Substitutions in a nanobody designed against a Rhizopus microsporus cyclin-dependent kinases regulatory subunit

The target is the cyclin-dependent kinases regulatory subunit of Rhizopus microsporus, with this sequence: MERVQKQKDVLDYEDKITYSSRYFDDIYEYRHVILPLEIARWLPHHGLMTEEECRALGVSQSVGWQHYMVHAPEPHILLFRRERDFLKKYPELAEKMKEEQEAKKREKEEELIKPRERDESMTTLSESSNAKPDAFVPEKP

The starting nanobody, numbered sequentially rather than by an antibody scheme, is: EVQLVESGGGVVQPGGSLRLSCVASRITIGDHPMAWYRQTPGNQRDWLATILGKSLTLYADSVKGRFTVSRDNAKNTVYLQMNSLRPEDTALYYCRDSNHDYWGQGTLVTVSS

Folding the sequences together gives this model.
């Protein structure tokens, strides 16, 4: 119930998220991301979020951004930083992180789309909306 | 069409203070992240400070504690209060609308004895 409402709000309002250009000091590059209220209500009370948690709210940006500070009066203004020129300095790491994020995204999407298991003895692969996956029934008991 | 006009630059002794102003037209500054930058000859523009939201201010480490960004929404104006000025603060100072990449013409600050 609460997960379903959160997912709906993210889907309905993710294109209302505002992304700043980057700004820099000698060490870091920075950006801020402003969430609409409909997404911001799902912010955790514990403060800083992981990259995965930010993406779960619909934030779409390259890898390596750290949510580094919370402005408590306006927590919907997400403040990000990463090492300056991160993608240039660490291209292999950035690619590995991108692959990991894409794999996690696919795993989460499969969990949301698949119906709940109803009977383990009758397990067949659930159909996705547009494609019939090749069903592999590993073994009948 | 969007105009940002900086003013308040001038010559000041080390340890002195200046307040820069940036008057905006064709945008409402309260709805936009507004920033200050500076540039010395032959170098890229360096970010100094940003004001956004209702009360959020952000500063580069080099100016933190010496510079204060503020705004007056009724006058559609952003300010940079610069205290404890040093010779290395000599630069052309710019105001920027960070959402739409609009820049002002700049105002010159010279810190020298």
């Amino acid at each position: 119930m609460e997960r379903v409402q959160k997912q709906k709000d993210v889907l309905d309002y993710e294109d209302k998220i505002t992304y700043s250009s980057r700004y820099f000091d000698d060490i870091y590059e920075y950006r801020h991301v402003i969430l609409p209220l409909e997404i911001a209500r799902w912010l955790p009370h514990h403060g800083l979020m992981t990259e995965e948690e930010c993406r779960a709210l619909g934030v779409s940006q390259s890898v390596g951004w750290q949510h580094y500070m919370v402005h408590a009066p306006e927590p919907h203004i997400l403040l990000f930083r990463r090492e300056r020129d991160f993608l240039k300095k660490y291209p292999e790491l950035a690619e590995k992180m991108k692959e990991e994020q894409e794999a996690k995204k696919r795993e989460k999407e499969e969990e949301l789309i698949k119906p709940r298991e109803r009977d383990e003895s009758m397990t067949t692969l659930s159909e996705s909306s547009n494609a019939k996956p090749d069903a592999f029934v590993p073994e009948k008991p | 069409e969007v105009q940002l006009v900086e003013s308040g630059g001038g010559v000041v002794q080390p340890g002195g203070s200046l307040r820069l102003s940036c008057v905006a037209s064709r945008i409402t500054i309260g709805d936009h992240p507004m920033a200050w930058y500076r540039q010395t000859p032959g170098n890229q523009r360096d970010w100094l400070a940003t004001i956004l939201g209702k009360s959020l201010t952000l500063y580069a480490d080099s100016v933190k504690g010496r510079f204060t960004v503020s705004r007056d929404n009724a006058k559609n104006t952003v300010y940079l209060q610069m205290n404890s000025l040093r010779p290395e603060d000599t630069a052309l100072y710019y105001c920027r609308d960070s959402n739409h990449d609009y820049w002002g013409q700049g105002t010159l600050v010279t810190v020298s004895s």

Nothing here is measured in a laboratory: the structures are predicted, and each effect is judged by how the prediction scores the interface.

The first design carries Ser55Thr in the binder's CDR2, and the modelled interface is essentially unchanged. Ser55 hydrogen-bonds to target His71 and, through its backbone, to target Glu74. Threonine keeps the hydroxyl group and both bonds, and adds a side-chain bond to Glu74. The extra bond brings no evident benefit, so the starting sequence remains the best design so far.

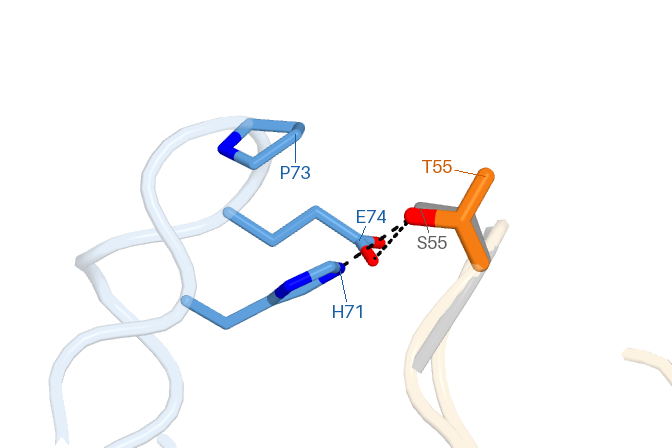
Ser55Thr beside target His71, Pro73 and Glu74, with the old side chain in gray, the new one in orange and target residues in blue. These views use one predicted model apiece and draw its polar contacts as dashes; a bond that most other predictions lack is treated as absent in the text.

Gly53Arg, also in CDR2, is expected to hurt considerably. The glycine only grazes target Glu74 and Ile77, and with arginine the binder can no longer be placed with confidence. Although arginine could in principle pair with the glutamate, the site may have no room for it, or the loop may need a backbone shape that glycine adopts more easily. Gly53 stays.

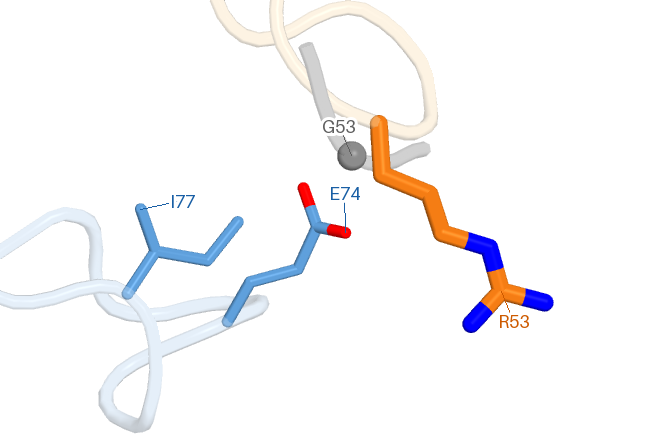
Gly53Arg laid onto the earlier design's pose, with target Glu74 and Ile77.

With Leu56Ala, the modelled interface deteriorates sharply. Binder Leu56 rests against target His71 and the strand residues Ile77 and Leu79, whereas the alanine variant has no reliable pose. A single methyl group probably leaves most of this largely hydrophobic patch uncovered, and the leucine is retained.

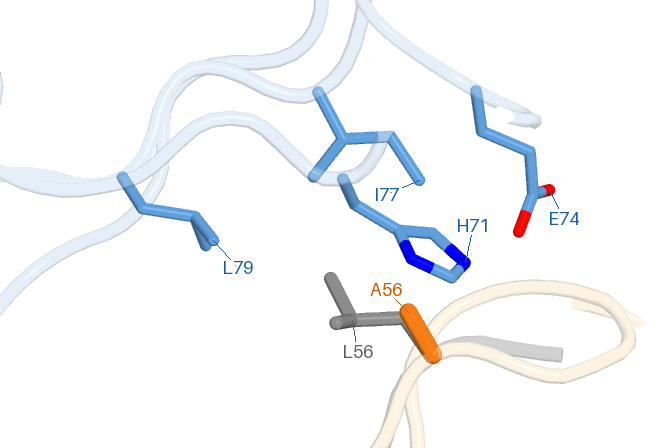
Leu56Ala laid onto the earlier design's pose, with target His71, Glu74, Ile77 and Leu79.

The Leu52Ala design is far inferior by the score to the starting sequence and is set aside. Binder Leu52 lies against His32 on a target strand, and shortening it leaves the placement of the binder uncertain. The leucine probably supplies important nonpolar contact with the histidine ring, and it may also support the shape of CDR2.

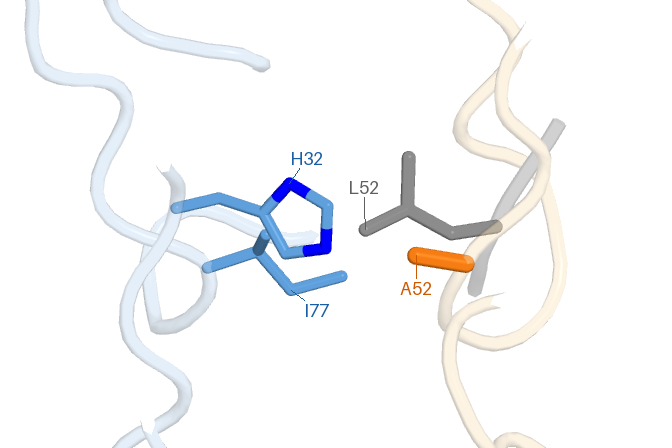
Leu52Ala near target His32 and Ile77.

Leu56Thr is expected to hurt badly, and it too is discarded. No dependable pose replaces the one in which leucine meets target His71, Ile77 and Leu79. Threonine is larger than alanine, but it is shorter than leucine, branches next to the backbone and carries a hydroxyl group, all of which plausibly suit it poorly to two aliphatic partners.

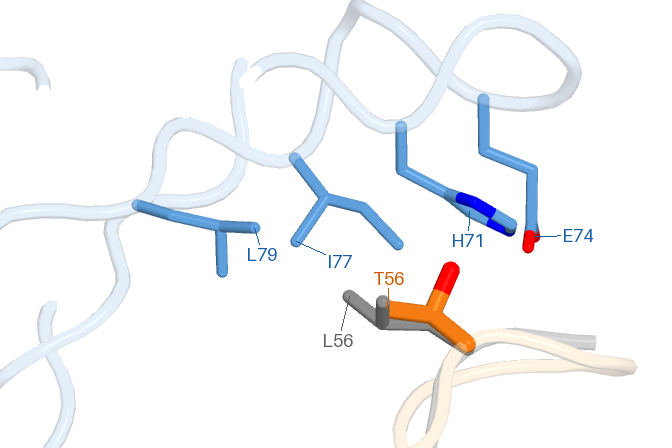
Leu56Thr laid onto the earlier design's pose, with target His71, Glu74, Ile77 and Leu79.

Under Leu56His, the modelled interface again deteriorates greatly, with no settled position for the binder. Histidine restores bulk, but its flat, polar ring is unlikely to fit against target Ile77 and Leu79 as a branched hydrocarbon does. The three replacements together suggest that this site depends on shape and hydrophobicity as well as size. The starting sequence is still the best design so far.

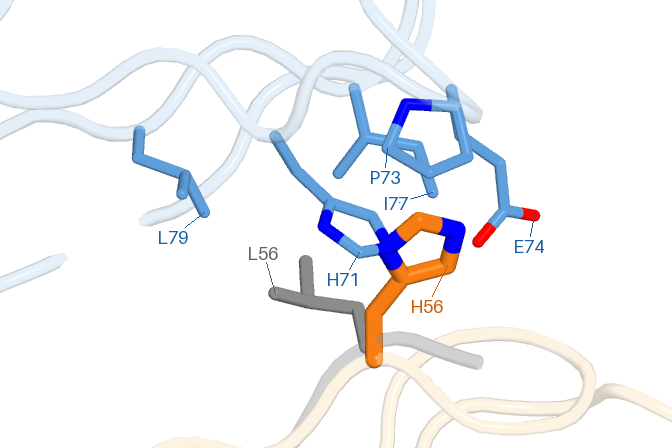
Leu56His laid onto the earlier design's pose, with target His71, Pro73, Glu74, Ile77 and Leu79.

The next design combines Ile29Val, Lys54Leu, Ser55Thr and Thr57Lys, and the modelled interface improves. Binder positions 29, in CDR1, and 57, in CDR2, make no lasting contact with the target before or after. Leu54 lies against target Glu74 and bonds to it through the backbone, as Lys54 does, so a positive charge seems unnecessary there. Thr55 keeps the serine's bonds to target His71 and Glu74. These matching contacts do not explain the gain, and no single substitution can be credited, although Ser55Thr alone is neutral. All four are carried forward in the new best design so far.

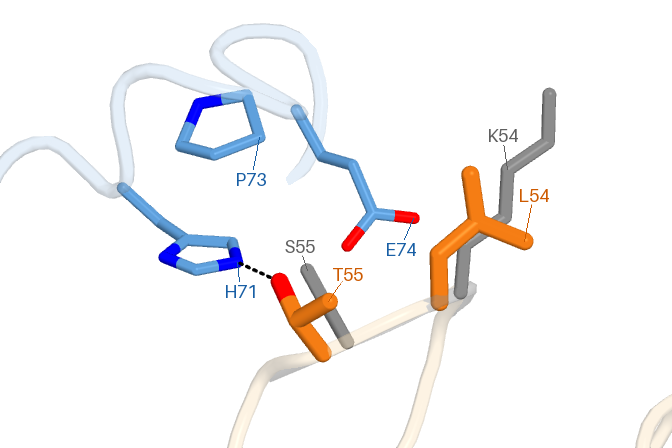
Ser55Thr and Lys54Leu beside target His71, Pro73 and Glu74.

On this background, Thr55His is much inferior by the score. The threonine's hydrogen bonds to target His71 and Glu74 are lost, including the one made by its backbone, and the histidine only brushes both residues. Since serine and threonine both fit, the site appears to call for a small hydroxyl-bearing side chain, and a ring may push the two loops apart. Thr55 is kept.

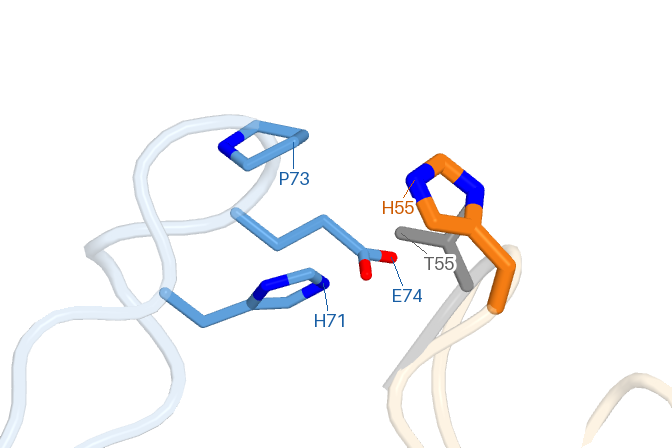
Thr55His beside target His71, Pro73 and Glu74.

Making Leu52Val, Leu54Phe, Leu58Lys and Arg96Tyr together is expected to hurt severely, and the model finds no convincing pose. In the best design so far, Leu52 contacts target His32, Leu54 contacts target Glu74, Leu58 sits against target Tyr23 and Leu79, and Arg96 in CDR3 hydrogen-bonds to target Ser21. Shortening residue 52 recalls Leu52Ala, and lysine at 58 brings a charge to a mostly nonpolar surface. Either could contribute, but the effects cannot be separated, and none of the four is adopted.

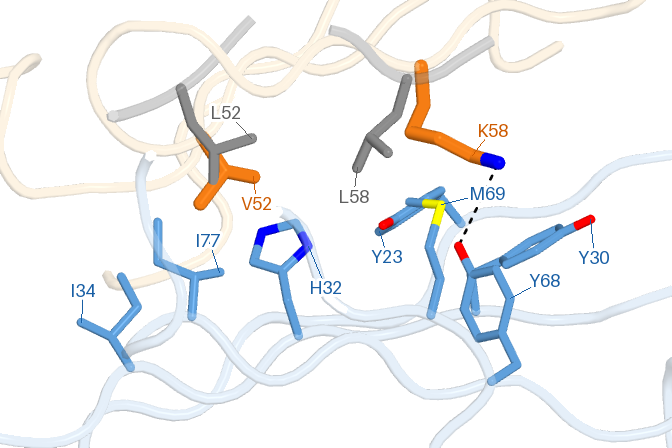
Leu58Lys and Leu52Val, with target residues including Tyr23, Tyr30, His32 and Ile77.

Leu52Asn, Gly53Asn, Leu54Phe and Leu56Met together rewrite much of CDR2, and the modelled interface deteriorates steeply. The original residues meet target His32, His71, Glu74, Ile77 and Leu79, while the variant cannot be positioned reliably. Methionine keeps position 56 hydrophobic, but it arrives with a polar residue at 52 and the loss of the glycine, so its own effect is unknown. The best design so far is unchanged.

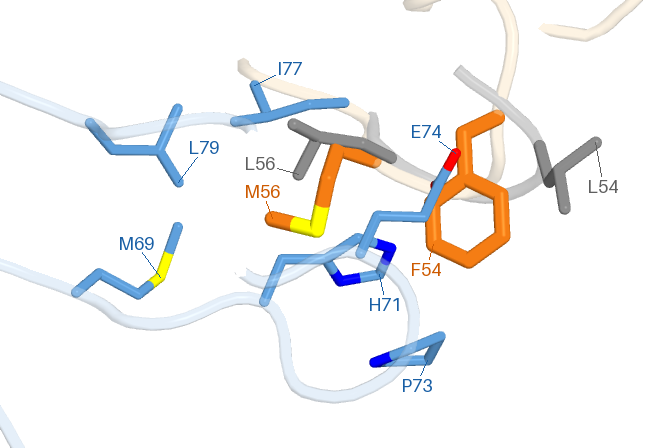
Leu56Met and Leu54Phe laid onto the earlier design's pose, with target residues including His71, Glu74, Ile77 and Leu79.

Arg96Leu, alone in CDR3, is expected to help. The arginine's hydrogen bond to target Ser21 disappears, and leucine makes no persistent contact with the target, so the contacts at this position do not account for the improvement. The bond is evidently dispensable in the model, and the benefit may be indirect, perhaps through the way CDR3 settles. With Leu96 carried forward, this becomes the best design so far.

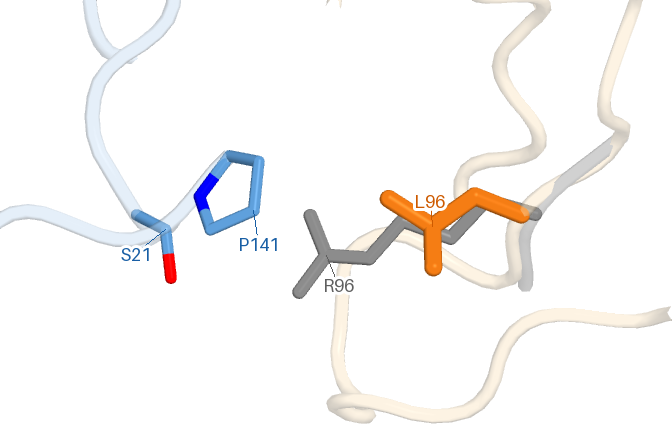
Arg96Leu with target Ser21 and Pro141.

A design with Val29Leu, Thr55Ser, Ser98Ile and Asn99Lys is far inferior by the score and yields no trustworthy pose. Beforehand, Thr55 hydrogen-bonds to target His71 and Glu74, Ser98 lightly touches target Ser21, and Val29 and Asn99 have no stable target contact. Serine and threonine are interchangeable at 55 in the starting sequence, which hints that the cause lies in CDR1 or CDR3, although the contacts do not identify it. The design is dropped.

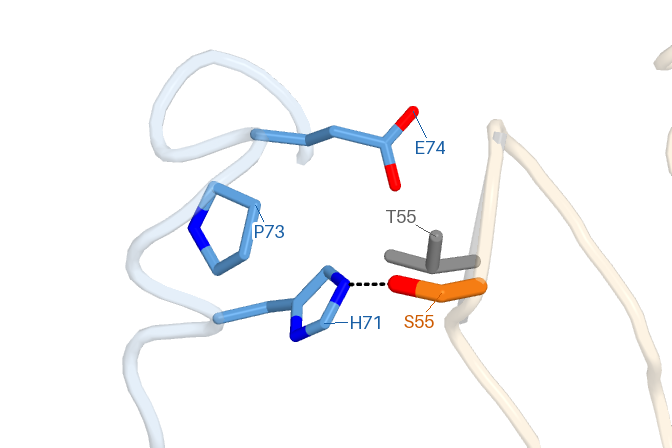
Thr55Ser beside target His71, Pro73 and Glu74.

When Gly53Phe, Thr55Ser, Leu56Ile and Leu58Trp are combined, the modelled interface deteriorates drastically and the binder's placement becomes uncertain. Phenylalanine adds a ring where glycine skims target Glu74 and Ile77. Isoleucine moves the branch point of the side chain facing target His71, Ile77 and Leu79, and tryptophan enlarges the one facing target Tyr23 and Leu79. Crowding is a reasonable explanation, but it cannot be assigned to one position, and none of these changes is kept.

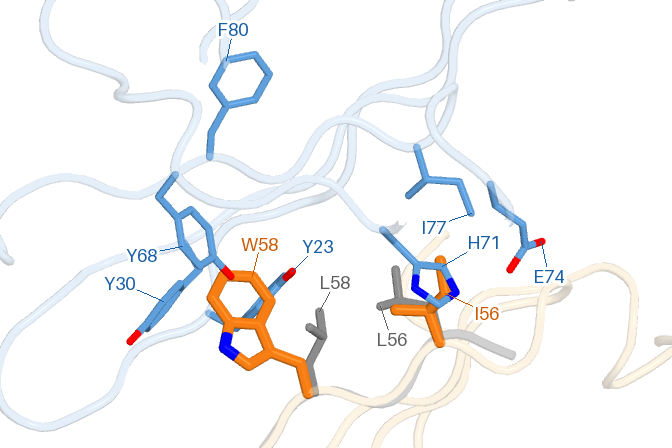
Leu58Trp and Leu56Ile laid onto the earlier design's pose, with target residues including Tyr23, Tyr30, His71 and Ile77.

The combination of Gly53Leu, Leu54Asn, Leu56Val and Asp101Gln is expected to hurt greatly, and it also lacks a credible pose. Binder Asp101 has no regular contact to lose. The other three substitutions add bulk near target Ile77, make the side chain against target Glu74 polar, and shorten the one that reaches target Leu79. Positions 53 and 56 are each sensitive when changed alone, making them plausible but unproven causes. The Arg96Leu design remains the best so far.

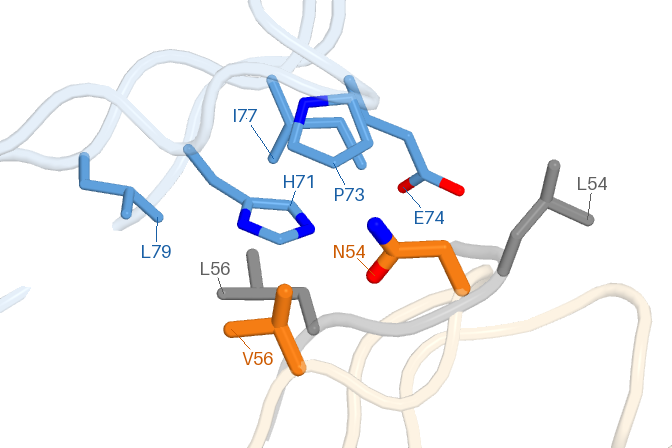
Leu56Val and Leu54Asn with target His71, Pro73, Glu74, Ile77 and Leu79.

With Leu52Arg, Leu54Ile, Leu96Lys and Asp101Pro, the design is greatly inferior by the score. The binder adopts a different pose. Residue 52 leaves target His32, and as arginine it hydrogen-bonds to the backbone of target Gly64 and lies against Gly64, Gln66 and Phe86. Residue 54 exchanges target Glu74 for target Leu48, while binder positions 96 and 101 still make no consistent contact. The new contacts probably reflect loss of the original fit rather than a useful second site, and the design is not pursued.

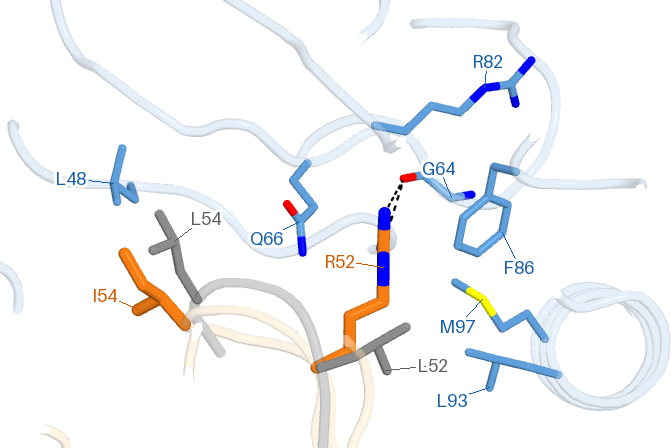
Leu52Arg and Leu54Ile, with the old binder laid onto the new pose and target residues including Leu48, Gly64, Gln66 and Phe86.

Leu56Val on its own makes the modelled interface deteriorate substantially. Valine still contacts target His71 and Ile77 but no longer reaches target Leu79, and a new backbone hydrogen bond from binder Thr55 to target His71 does not compensate. Because valine is nonpolar and only one carbon smaller, the result suggests that leucine's reach and branching matter in addition to its hydrophobicity. Leu56 is retained.

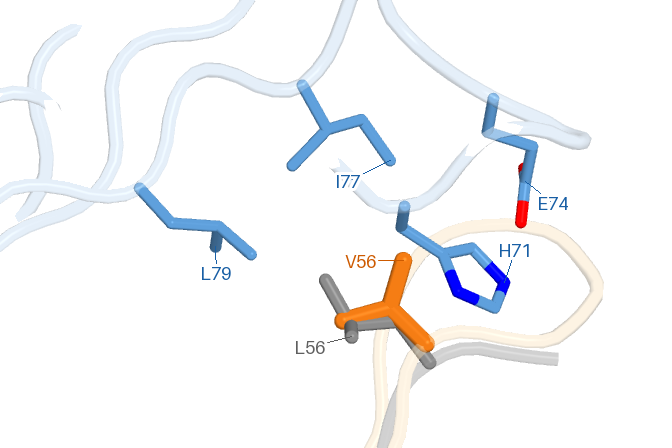
Leu56Val with target His71, Glu74, Ile77 and Leu79.

Leu52Met, Gly53Pro, Thr55Ile and Leu58Trp, introduced together, are expected to hurt heavily, and no pose is predicted with confidence. Proline restricts the backbone where glycine leaves it free, and isoleucine removes the hydroxyl that bonds to target His71 and Glu74. Methionine and tryptophan reshape the side chains facing target His32 and target Tyr23 and Leu79, respectively. Any of these could disturb the fit, and the design is rejected.

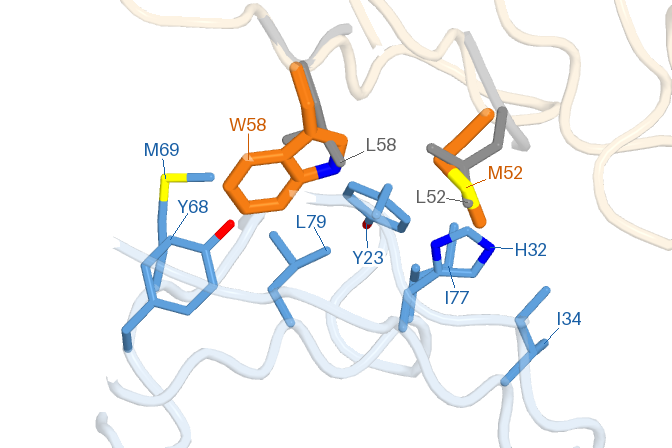
Leu58Trp and Leu52Met laid onto the earlier design's pose, with target residues including Tyr23, His32, Ile77 and Leu79.

The best design overall carries Ile29Val, Lys54Leu, Ser55Thr, Thr57Lys and Arg96Leu. It is far superior by the score to the starting nanobody, although its predicted interface is only moderately confident.

Its sequence is: EVQLVESGGGVVQPGGSLRLSCVASRITVGDHPMAWYRQTPGNQRDWLATILGLTLKLYADSVKGRFTVSRDNAKNTVYLQMNSLRPEDTALYYCLDSNHDYWGQGTLVTVSS

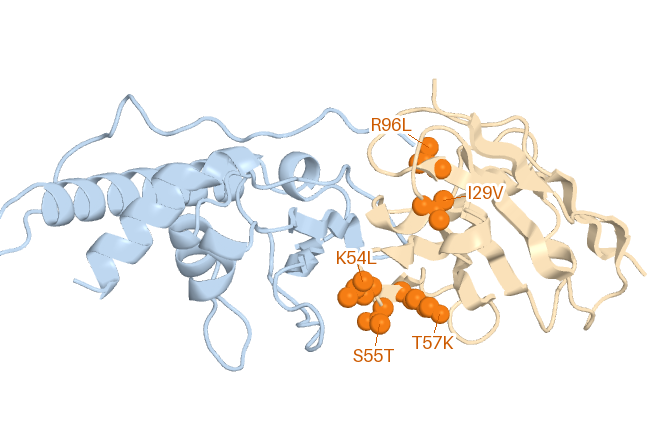
The final complex, with the target in pale blue, the binder in pale orange and side chains that differ from the start as orange spheres.

Against this target, the predictions favor an interface carried mainly by CDR2. The best-supported preferences are leucine at binder position 56, spanning target His71, Ile77 and Leu79, leucine at 52 against target His32, and serine or threonine at 55 to hydrogen-bond with the target loop bearing His71 and Glu74. Glycine appears preferred at 53. Position 54 bonds to target Glu74 through its backbone and accommodates lysine or leucine. Binder Leu58 covers target Tyr23 and Leu79, and framework Trp47 covers target Tyr23 and Tyr30, but the former is changed only in combinations and the latter never, so their importance is inferred from contacts. At binder position 96, leucine is favored over arginine despite making no steady contact.

The predictions argue against shorter or polar side chains at binder position 56, truncation at 52, bulk at 53 or 55, and rewriting several of the CDR2 contact residues at once. They favor preserving the close fit of the leucines over gaining a hydrogen bond at its expense.